Residue replacements in a minibinder against ribosomal protein mL53

The binder covered a surface of helix, strand and loop on its target, large ribosomal subunit protein mL53 from Aspidochirotida. No binder described here was made or assayed; all structures and outcomes were computed.

Target sequence: MAKRAFEQVSLQFVKQIRLQFCPWEKSAKETRSFFSIIATNKVRETNPNCKFKTEVKHDGSTPQVLIEFDDGKKLLFKSEHLMCKEMVQKFTAIQQQKVAGAVNGGP

Starting binder: NEIEEMMKKAKTKDELNILLVMIVASLDKEKDAGKITEGQAMKKLMEMIKKLKPENKKYVAKQVKKSLRYLYDKFTKEAQEVILEILNEQ

The predicted pose of the binder on its target:
């Protein structure tokens, strides 16, 4: 595949993703949708070393997705009011900044 | 079909939790499209859980049932009837 697919989610430079969620909690629908996108085989193959950690809650708590990048910086999605599209856009923007900062040819 | 592959391959709690999220997200889409009710989605989930290997089925069913019990009052009356059936199947 020679050309770059715009809007493709990539986990390059992502060290770990941690999901904290209540199954069936209605407020977590958009977070479940976001997580289901980043956890697909296609997306996971962009970085097989990225670790997925999960914690199932049973108390109706607000869902959390904590994303840790290789440089130690973290992105936390904690709000029940975020749309899946907003989370994808924010994550992708940050991930692409790290791609751009990794100057080609620089080890 | 990715869900079906994960149902066969998942071994760890993290993998099973990821599988659960993916199943529920798929059912969310069917529900939003008007294809199934909230209670029908719960029945579909339990049917999919029954297809898992015995040790995985036990773990996933336990997580789902605990959440259904805790969240009972937040569901529609139609779904509440289904939850009672699910919890009483033992």
């Amino acid at each position: 595949m020679a050309k770059r697919a715009f809007e493709q989610v990539s986990l390059q430079f992502v060290k770990q993703i941690r999901l904290q969620f209540c199954p069936w909690e209605k407020s977590a629908k958009e977070t479940r949708s976001f997580f289901s996108i980043i956890a697909t085989n296609k997306v996971r193959e962009t970085n097989p070393n990225c670790k997925f950690k999960t914690e199932v809650k049973h108390d109706g708590s607000t869902p959390q997705v904590l994303i840790e990048f290789d440089d130690g910086k973290k992105l936390l999605f904690k709000s029940e009011h975020l749309m899946c599209k907003e989370m994808v856009q924010k994550f992708t923007a940050i991930q692409q900044q790290k791609v751009a900062g990794a100057v080609n040819g620089g080890p | 079909n990715e869900i079906e592959e994960m149902m066969k391959k998942a071994k760890t709690k993290d993998e099973l939790n990821i599988l659960l999220v993916m199943i529920v997200a798929s059912l969310d889409k069917e529900k939003d499209a008007g294809k199934i009710t909230e209670g029908q989605a719960m029945k579909k989930l339990m049917e999919m859980i029954k297809k898992l290997k015995p040790e995985n089925k036990k773990y996933v069913a336990k997580q789902v049932k605990k959440s259904l019990r805790y969240l009972y009052d937040k569901f529609t009356k139609e779904a509440q009837e289904v939850i009672l059936e699910i919890l009483n199947e033992q």

Binder helix 2 lay across target Phe21, Arg32, Phe35 and the strand bearing Thr54. Helices 2, 3 and 4 surrounded target Trp24, helix 4 also reached target His58, and helix 1 met target Asn41. Each design was built on, and compared with, the running best, initially the starting binder.

Design 1. The binder was modified through M22F+V64T+K66E, and its predicted affinity held about steady. In helix 2, Phe22 added target Ala39 to methionine's contacts. In helix 4, Glu66 gained a hydrogen bond to target His58, while Thr64, like valine, only grazed target Trp24. The starting binder remained the running best.

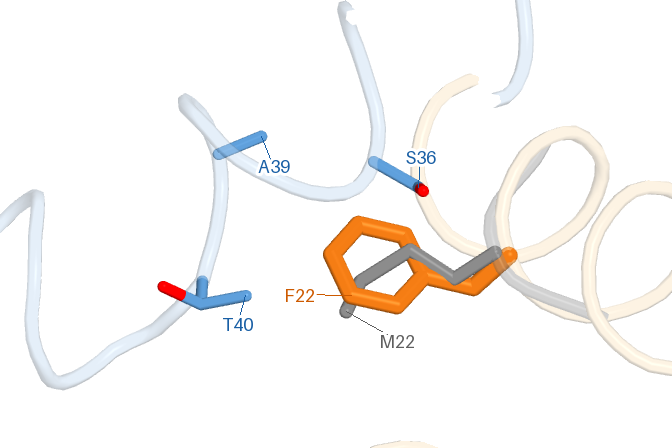
M22F beside target Ser36, Ala39 and Thr40, with the old side chain gray, the new one orange and target residues blue. Only one of the repeated predictions is pictured each time, with dashes for its possible hydrogen bonds; some don't hold up in repeat predictions, and the text doesn't count them.

Design 2. Variant D14S+I18Q+Y59F gave a predicted affinity loss. Binder Ser14 bonded to the target backbone but lost aspartate's contacts with target Lys53 and the Thr54 side chain. Binder Gln18 exchanged packing against target Phe52 for hydrogen bonds, which may have compensated poorly on this aromatic patch. Binder Phe59 made no lasting contact.

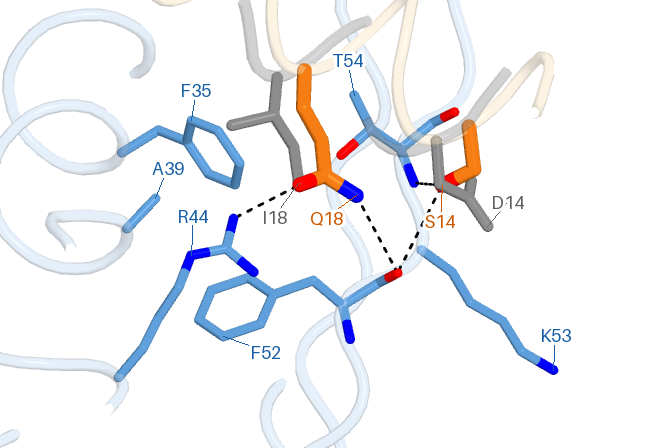
I18Q and D14S near target Phe35, Arg44, Phe52 and Thr54.

Design 3. In the D14E+D28A+K66R variant, modelled recognition of the target was poorer. The longer binder Glu14 left target Thr54 for Lys51 and Phe52, binder Ala28 could not form the salt bridge to target Arg32, and binder Arg66 lost target His58. The whole binder shifted, obscuring individual effects.

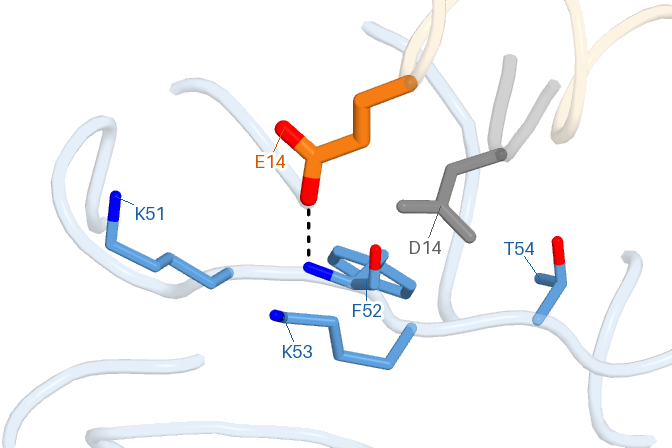
D14E beside target Lys51, Phe52, Lys53 and Thr54.

Design 4. The consequence of V21I+L45A+Y70F was strengthened predicted binding. Binder Ile21 kept valine's contacts with target Phe21, Arg32 and Phe35 and also reached Leu19, plausibly filling this largely hydrophobic site better. Ala45, in helix 3, still touched target Trp24. Binder Phe70 stayed against target His58 and Asp59 without tyrosine's hydrogen bond. This became the running best.

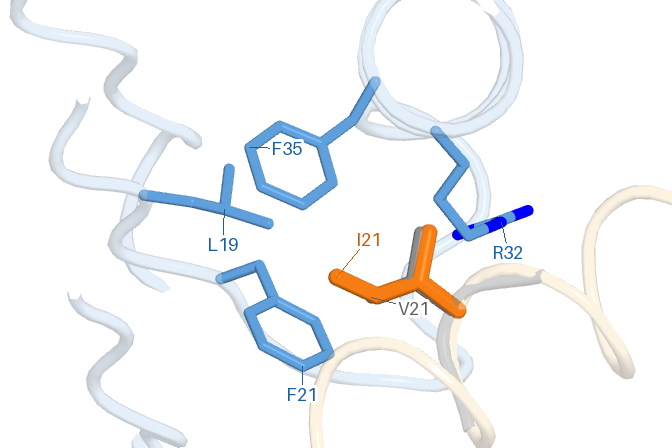
V21I among target Leu19, Phe21, Arg32 and Phe35.

Design 5. With D28Y+S67M+K74R, the binder's predicted affinity fell sharply. Binder Met67 touched more of the target but gave up serine's hydrogen bonds to target Trp24 and His58, suggesting that this position suited a small polar residue. Binder Tyr28 lost the salt bridge to target Arg32, and binder Arg74 lost a hydrogen bond to target Lys26.

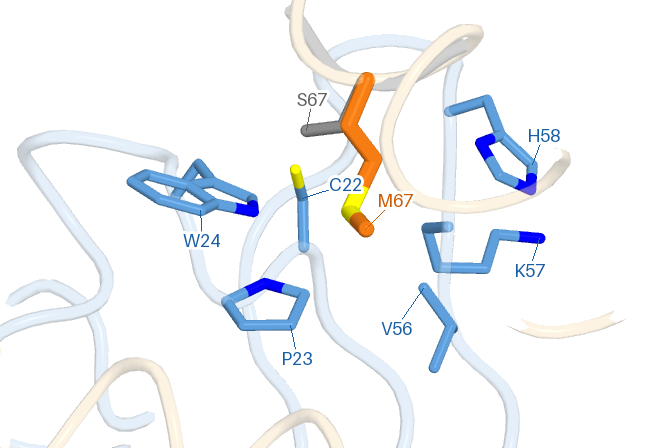
S67M among target Cys22, Pro23, Trp24, Val56 and His58.

Design 6. Variant E5N+L27W+D28E showed a predicted affinity loss. Binder Glu28 preserved the salt bridge to target Arg32. The shorter binder Asn5 lost the hydrogen bond to target Asn41, and binder Trp27 lost even leucine's marginal contact with target Trp24; either may have contributed.

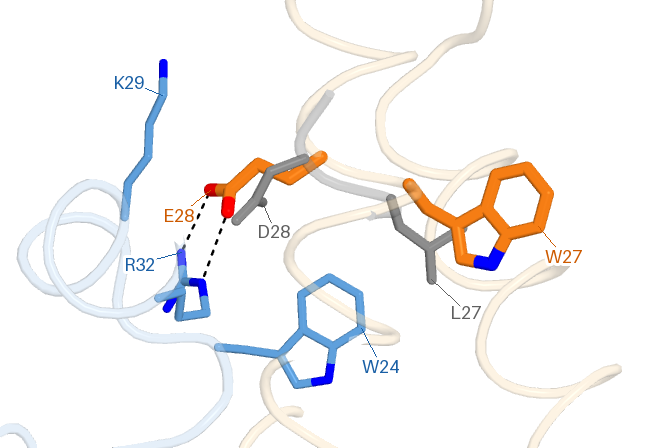
D28E and L27W near target Trp24, Lys29 and Arg32.

Design 7. In the E2R+A25I+D28L variant, predicted recognition was essentially intact. Binder Arg2 still bonded to target Asn41 but brought a like charge near target Arg44. Binder Leu28 touched target Arg32 without a salt bridge. Added contact between binder Ile25 and target Ser36, and a new salt bridge from binder Asp14 to target Lys53, may have compensated. The running best was unchanged.

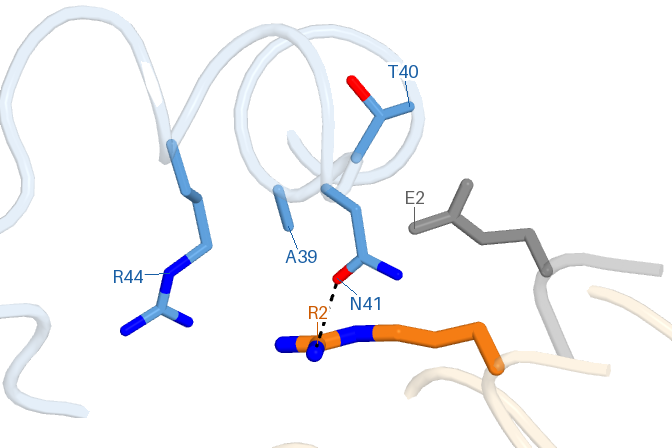
E2R near target Thr40, Asn41 and Arg44.

Design 8. The consequence of E2T+M22L+L68G was weakened predicted binding. Binder Thr2 lacked glutamate's hydrogen bonds to target Asn41, while binder Leu22 kept methionine's contact with target Ser36. Binder Gly68 removed a side chain from against target Trp24 and, as glycine often does, may have loosened its helix.

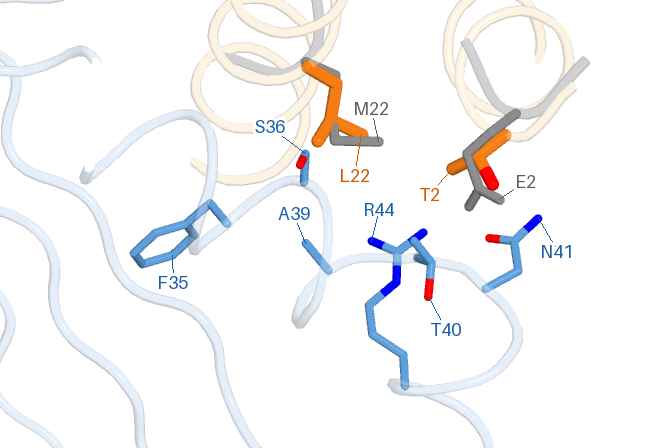
E2T and M22L near target Ser36, Thr40 and Asn41.

Design 9. Modified through E2K+S67T+F70M, the binder fell in predicted affinity. Binder Lys2 lost target Asn41, and binder Met70 lost target Asp59. Binder Thr67 bonded to target His58 but no longer to the Trp24 backbone. Nearby binder Leu71 also lost target Trp24 and Glu25, suggesting that helix 4 sat less snugly.

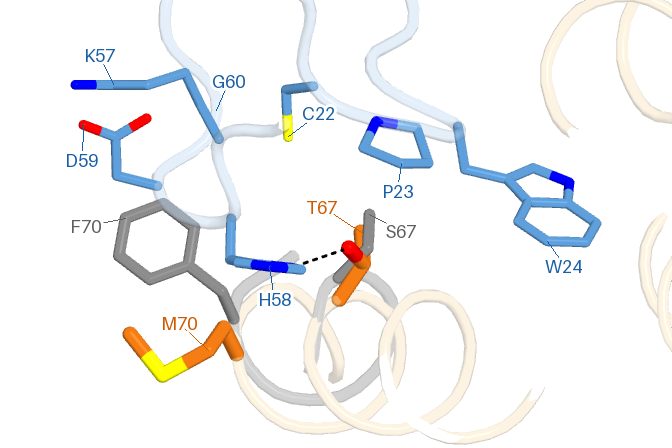
S67T and F70M near target Pro23, Trp24, His58 and Asp59.

Design 10. Variant Q63S+L71H+F75Y produced a predicted affinity loss. Binder His71 gained a hydrogen bond to target Glu25 but lost contact with Trp24, whose backbone bonded to binder Tyr75. The shorter binder Ser63 no longer bonded to target His58, a possible cost that the new bonds did not offset.

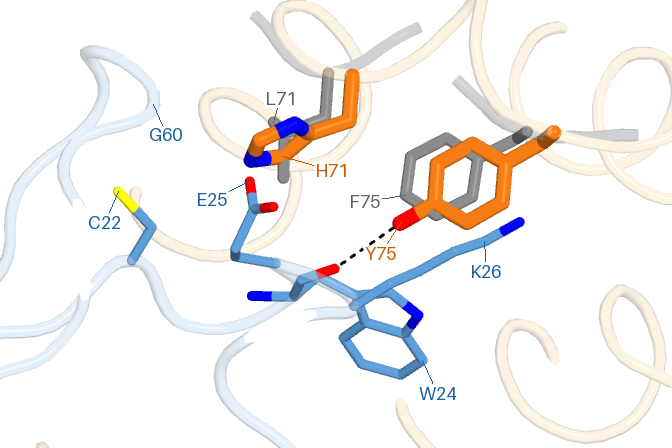
L71H and F75Y near target Trp24, Glu25 and Lys26.

Design 11. In the E2S+A25Q+L71T variant, computed recognition was poorer. Binder Gln25 added a hydrogen bond to target Arg32. However, binder Ser2 lost target Thr40 and Asn41, and binder Thr71 lost target Trp24 and only brushed Glu25. Both were probably too short to reach the former partners well.

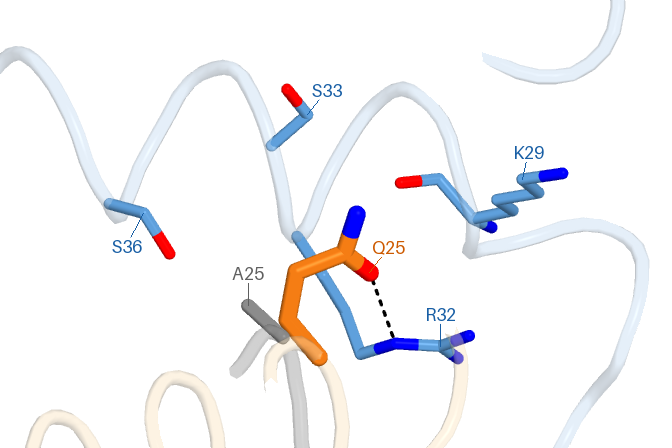
A25Q near target Arg32 and Ser33.

Design 12. E2Y+E38Q+F70K resulted in weakened predicted binding. Binder Tyr2 bonded to the backbone of target Ala39 instead of Asn41. Neutral Gln38, in helix 3, lost the salt bridge to target Lys26, and binder Lys70 kept target His58 but not Asp59, despite their opposite charges.

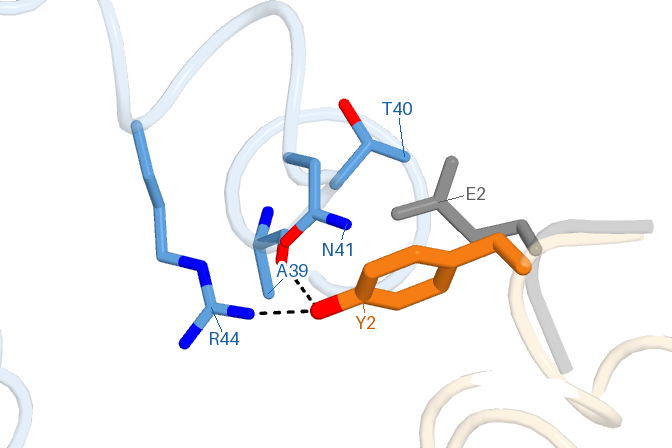
E2Y near target Ala39, Thr40 and Asn41.

Design 13. The binder was modified through E2I+I21V+M22E, and its expected affinity fell. Binder Ile2 made no lasting contact, and the return to binder Val21 gave up target Leu19. Binder Glu22 bonded to target Ser36 but placed a charge beside the hydrophobic site, perhaps unfavorably.

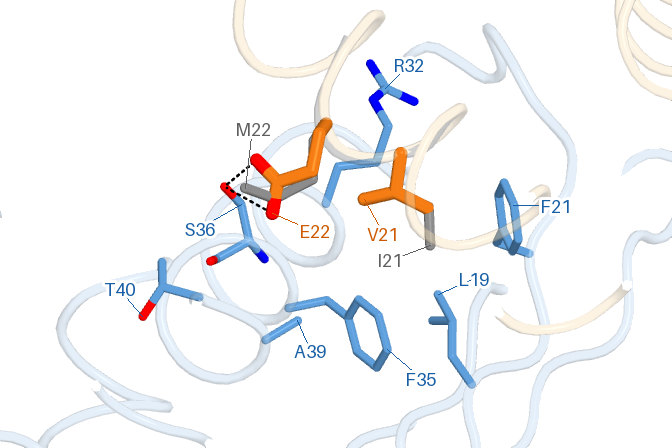
I21V and M22E near target Leu19, Phe21, Phe35 and Ser36.

Design 14. Variant V64T+K66E+L71N gave a predicted affinity gain. Binder Thr64 and Glu66 kept their predecessors' contacts with target Trp24 and His58, respectively. Binder Asn71 retained target Glu25 but lost Trp24, and the salt bridge from binder Lys74 to target Glu25 disappeared. The contacts did not explain the gain. This became the running best.

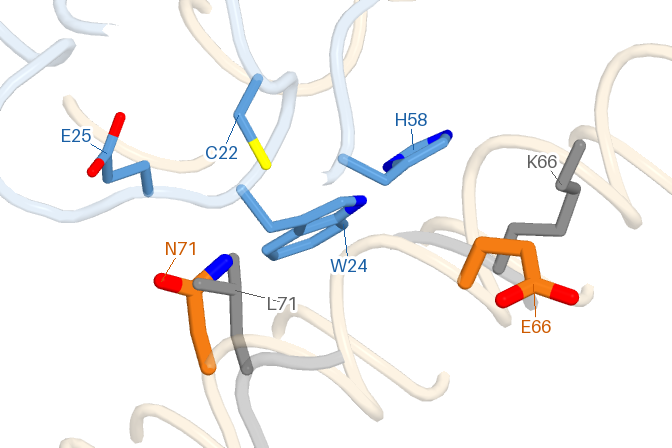
L71N and K66E near target Trp24, Glu25 and His58.

Design 15. In the V24L+N71V+F75Y variant, modelled recognition was intact. Binder Leu24 additionally reached target Pro23, binder Val71 restored contact with target Trp24, and binder Tyr75 bonded to that tryptophan's backbone. These additions brought no clear advantage, and the running best was retained.

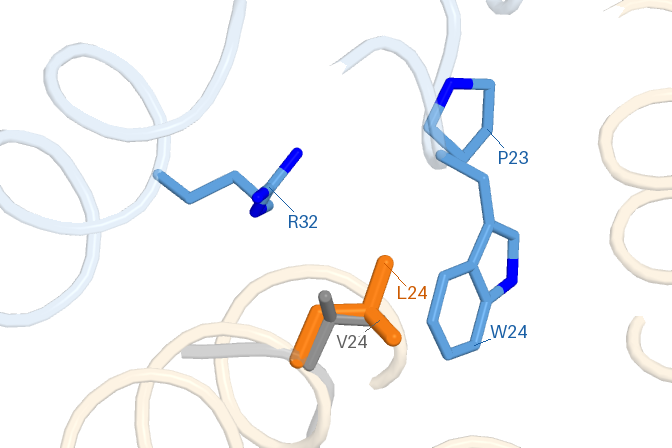
V24L among target Pro23, Trp24 and Arg32.

Design 16. The consequence of N17H+Y59N+N71Y was greatly weakened predicted binding. Binder His17 kept asparagine's contacts with target Thr54 and Val56, and binder Asn59 lost only a marginal one. Binder Tyr71 reached target Cys22 and bonded to Glu25, but its bulk may have displaced helix 4, since binder Gln63 and Glu66 both lost target His58.

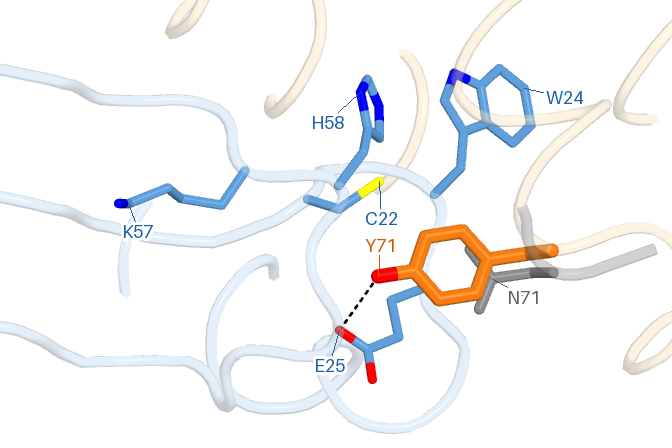
N71Y near target Cys22, Trp24, Glu25 and His58.

Design 17. Modified through M22F+K31M+A45S, the binder rose in predicted affinity. Binder Phe22 spread from target Ser36 onto Ala39 and Thr40. Binder Met31, replacing a lysine with no lasting contact, grazed target Trp24, as did binder Ser45, while binder Leu27 and Phe75 settled against it. M22F had also appeared in the neutral design 1, so it could not be credited alone. This became the running best.

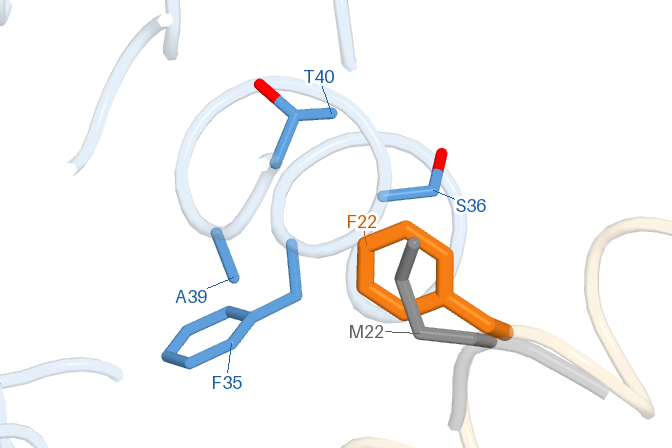
M22F against target Ser36, Ala39 and Thr40.

Design 17 was the best overall, with a confidently modelled interface and far stronger predicted binding than the starting binder. It carried V21I+M22F+K31M+L45S+V64T+K66E+Y70F+L71N.

Final binder: NEIEEMMKKAKTKDELNILLIFIVASLDKEMDAGKITEGQAMKKSMEMIKKLKPENKKYVAKQTKESLRFNYDKFTKEAQEVILEILNEQ

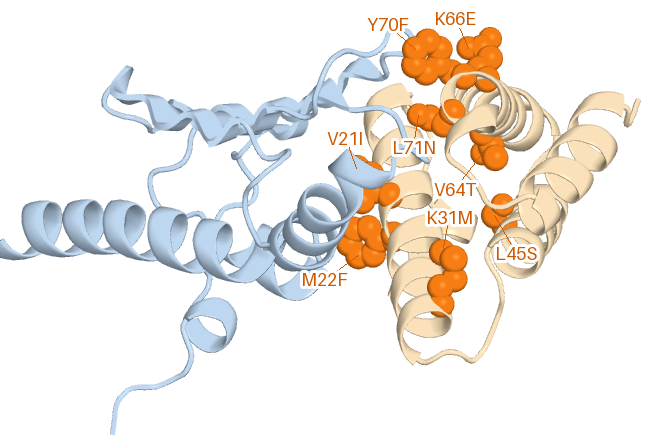
The final complex, with the target pale blue, the binder pale orange and side chains differing from the start as orange spheres.

Because replacements were always combined, the preferences of this target were inferred rather than isolated. The predictions favored a hydrophobic core: binder Ile21 against target Leu19, Phe21, Arg32 and Phe35, flanked by binder Ile18 and Phe22, with binder Val24, Leu27, Met42, Leu68 and Phe75 enclosing target Trp24. Along the target loops, they favored a small hydrogen-bonding residue at binder position 67, phenylalanine at 70, asparagine or valine at 71, and binder Gln63 and Glu66 facing target His58.

Around this core, they favored binder Glu2 and Glu5 bonding to target Asn41, binder Asp14 and Asn17 bonding to target Thr54, and binder Asp28, Asp32 and Glu38 opposite target Arg32, Lys29 and Lys26, respectively, although one design tolerated losing both Glu2 and Asp28. Changes to avoid, judging by the designs predicted to bind worse, included larger residues at binder position 67, aromatic rings at 71, glycine at 68, flexible chains at 70, and polar replacements at 18 or 22. Extra contacts alone were an unreliable guide to predicted affinity.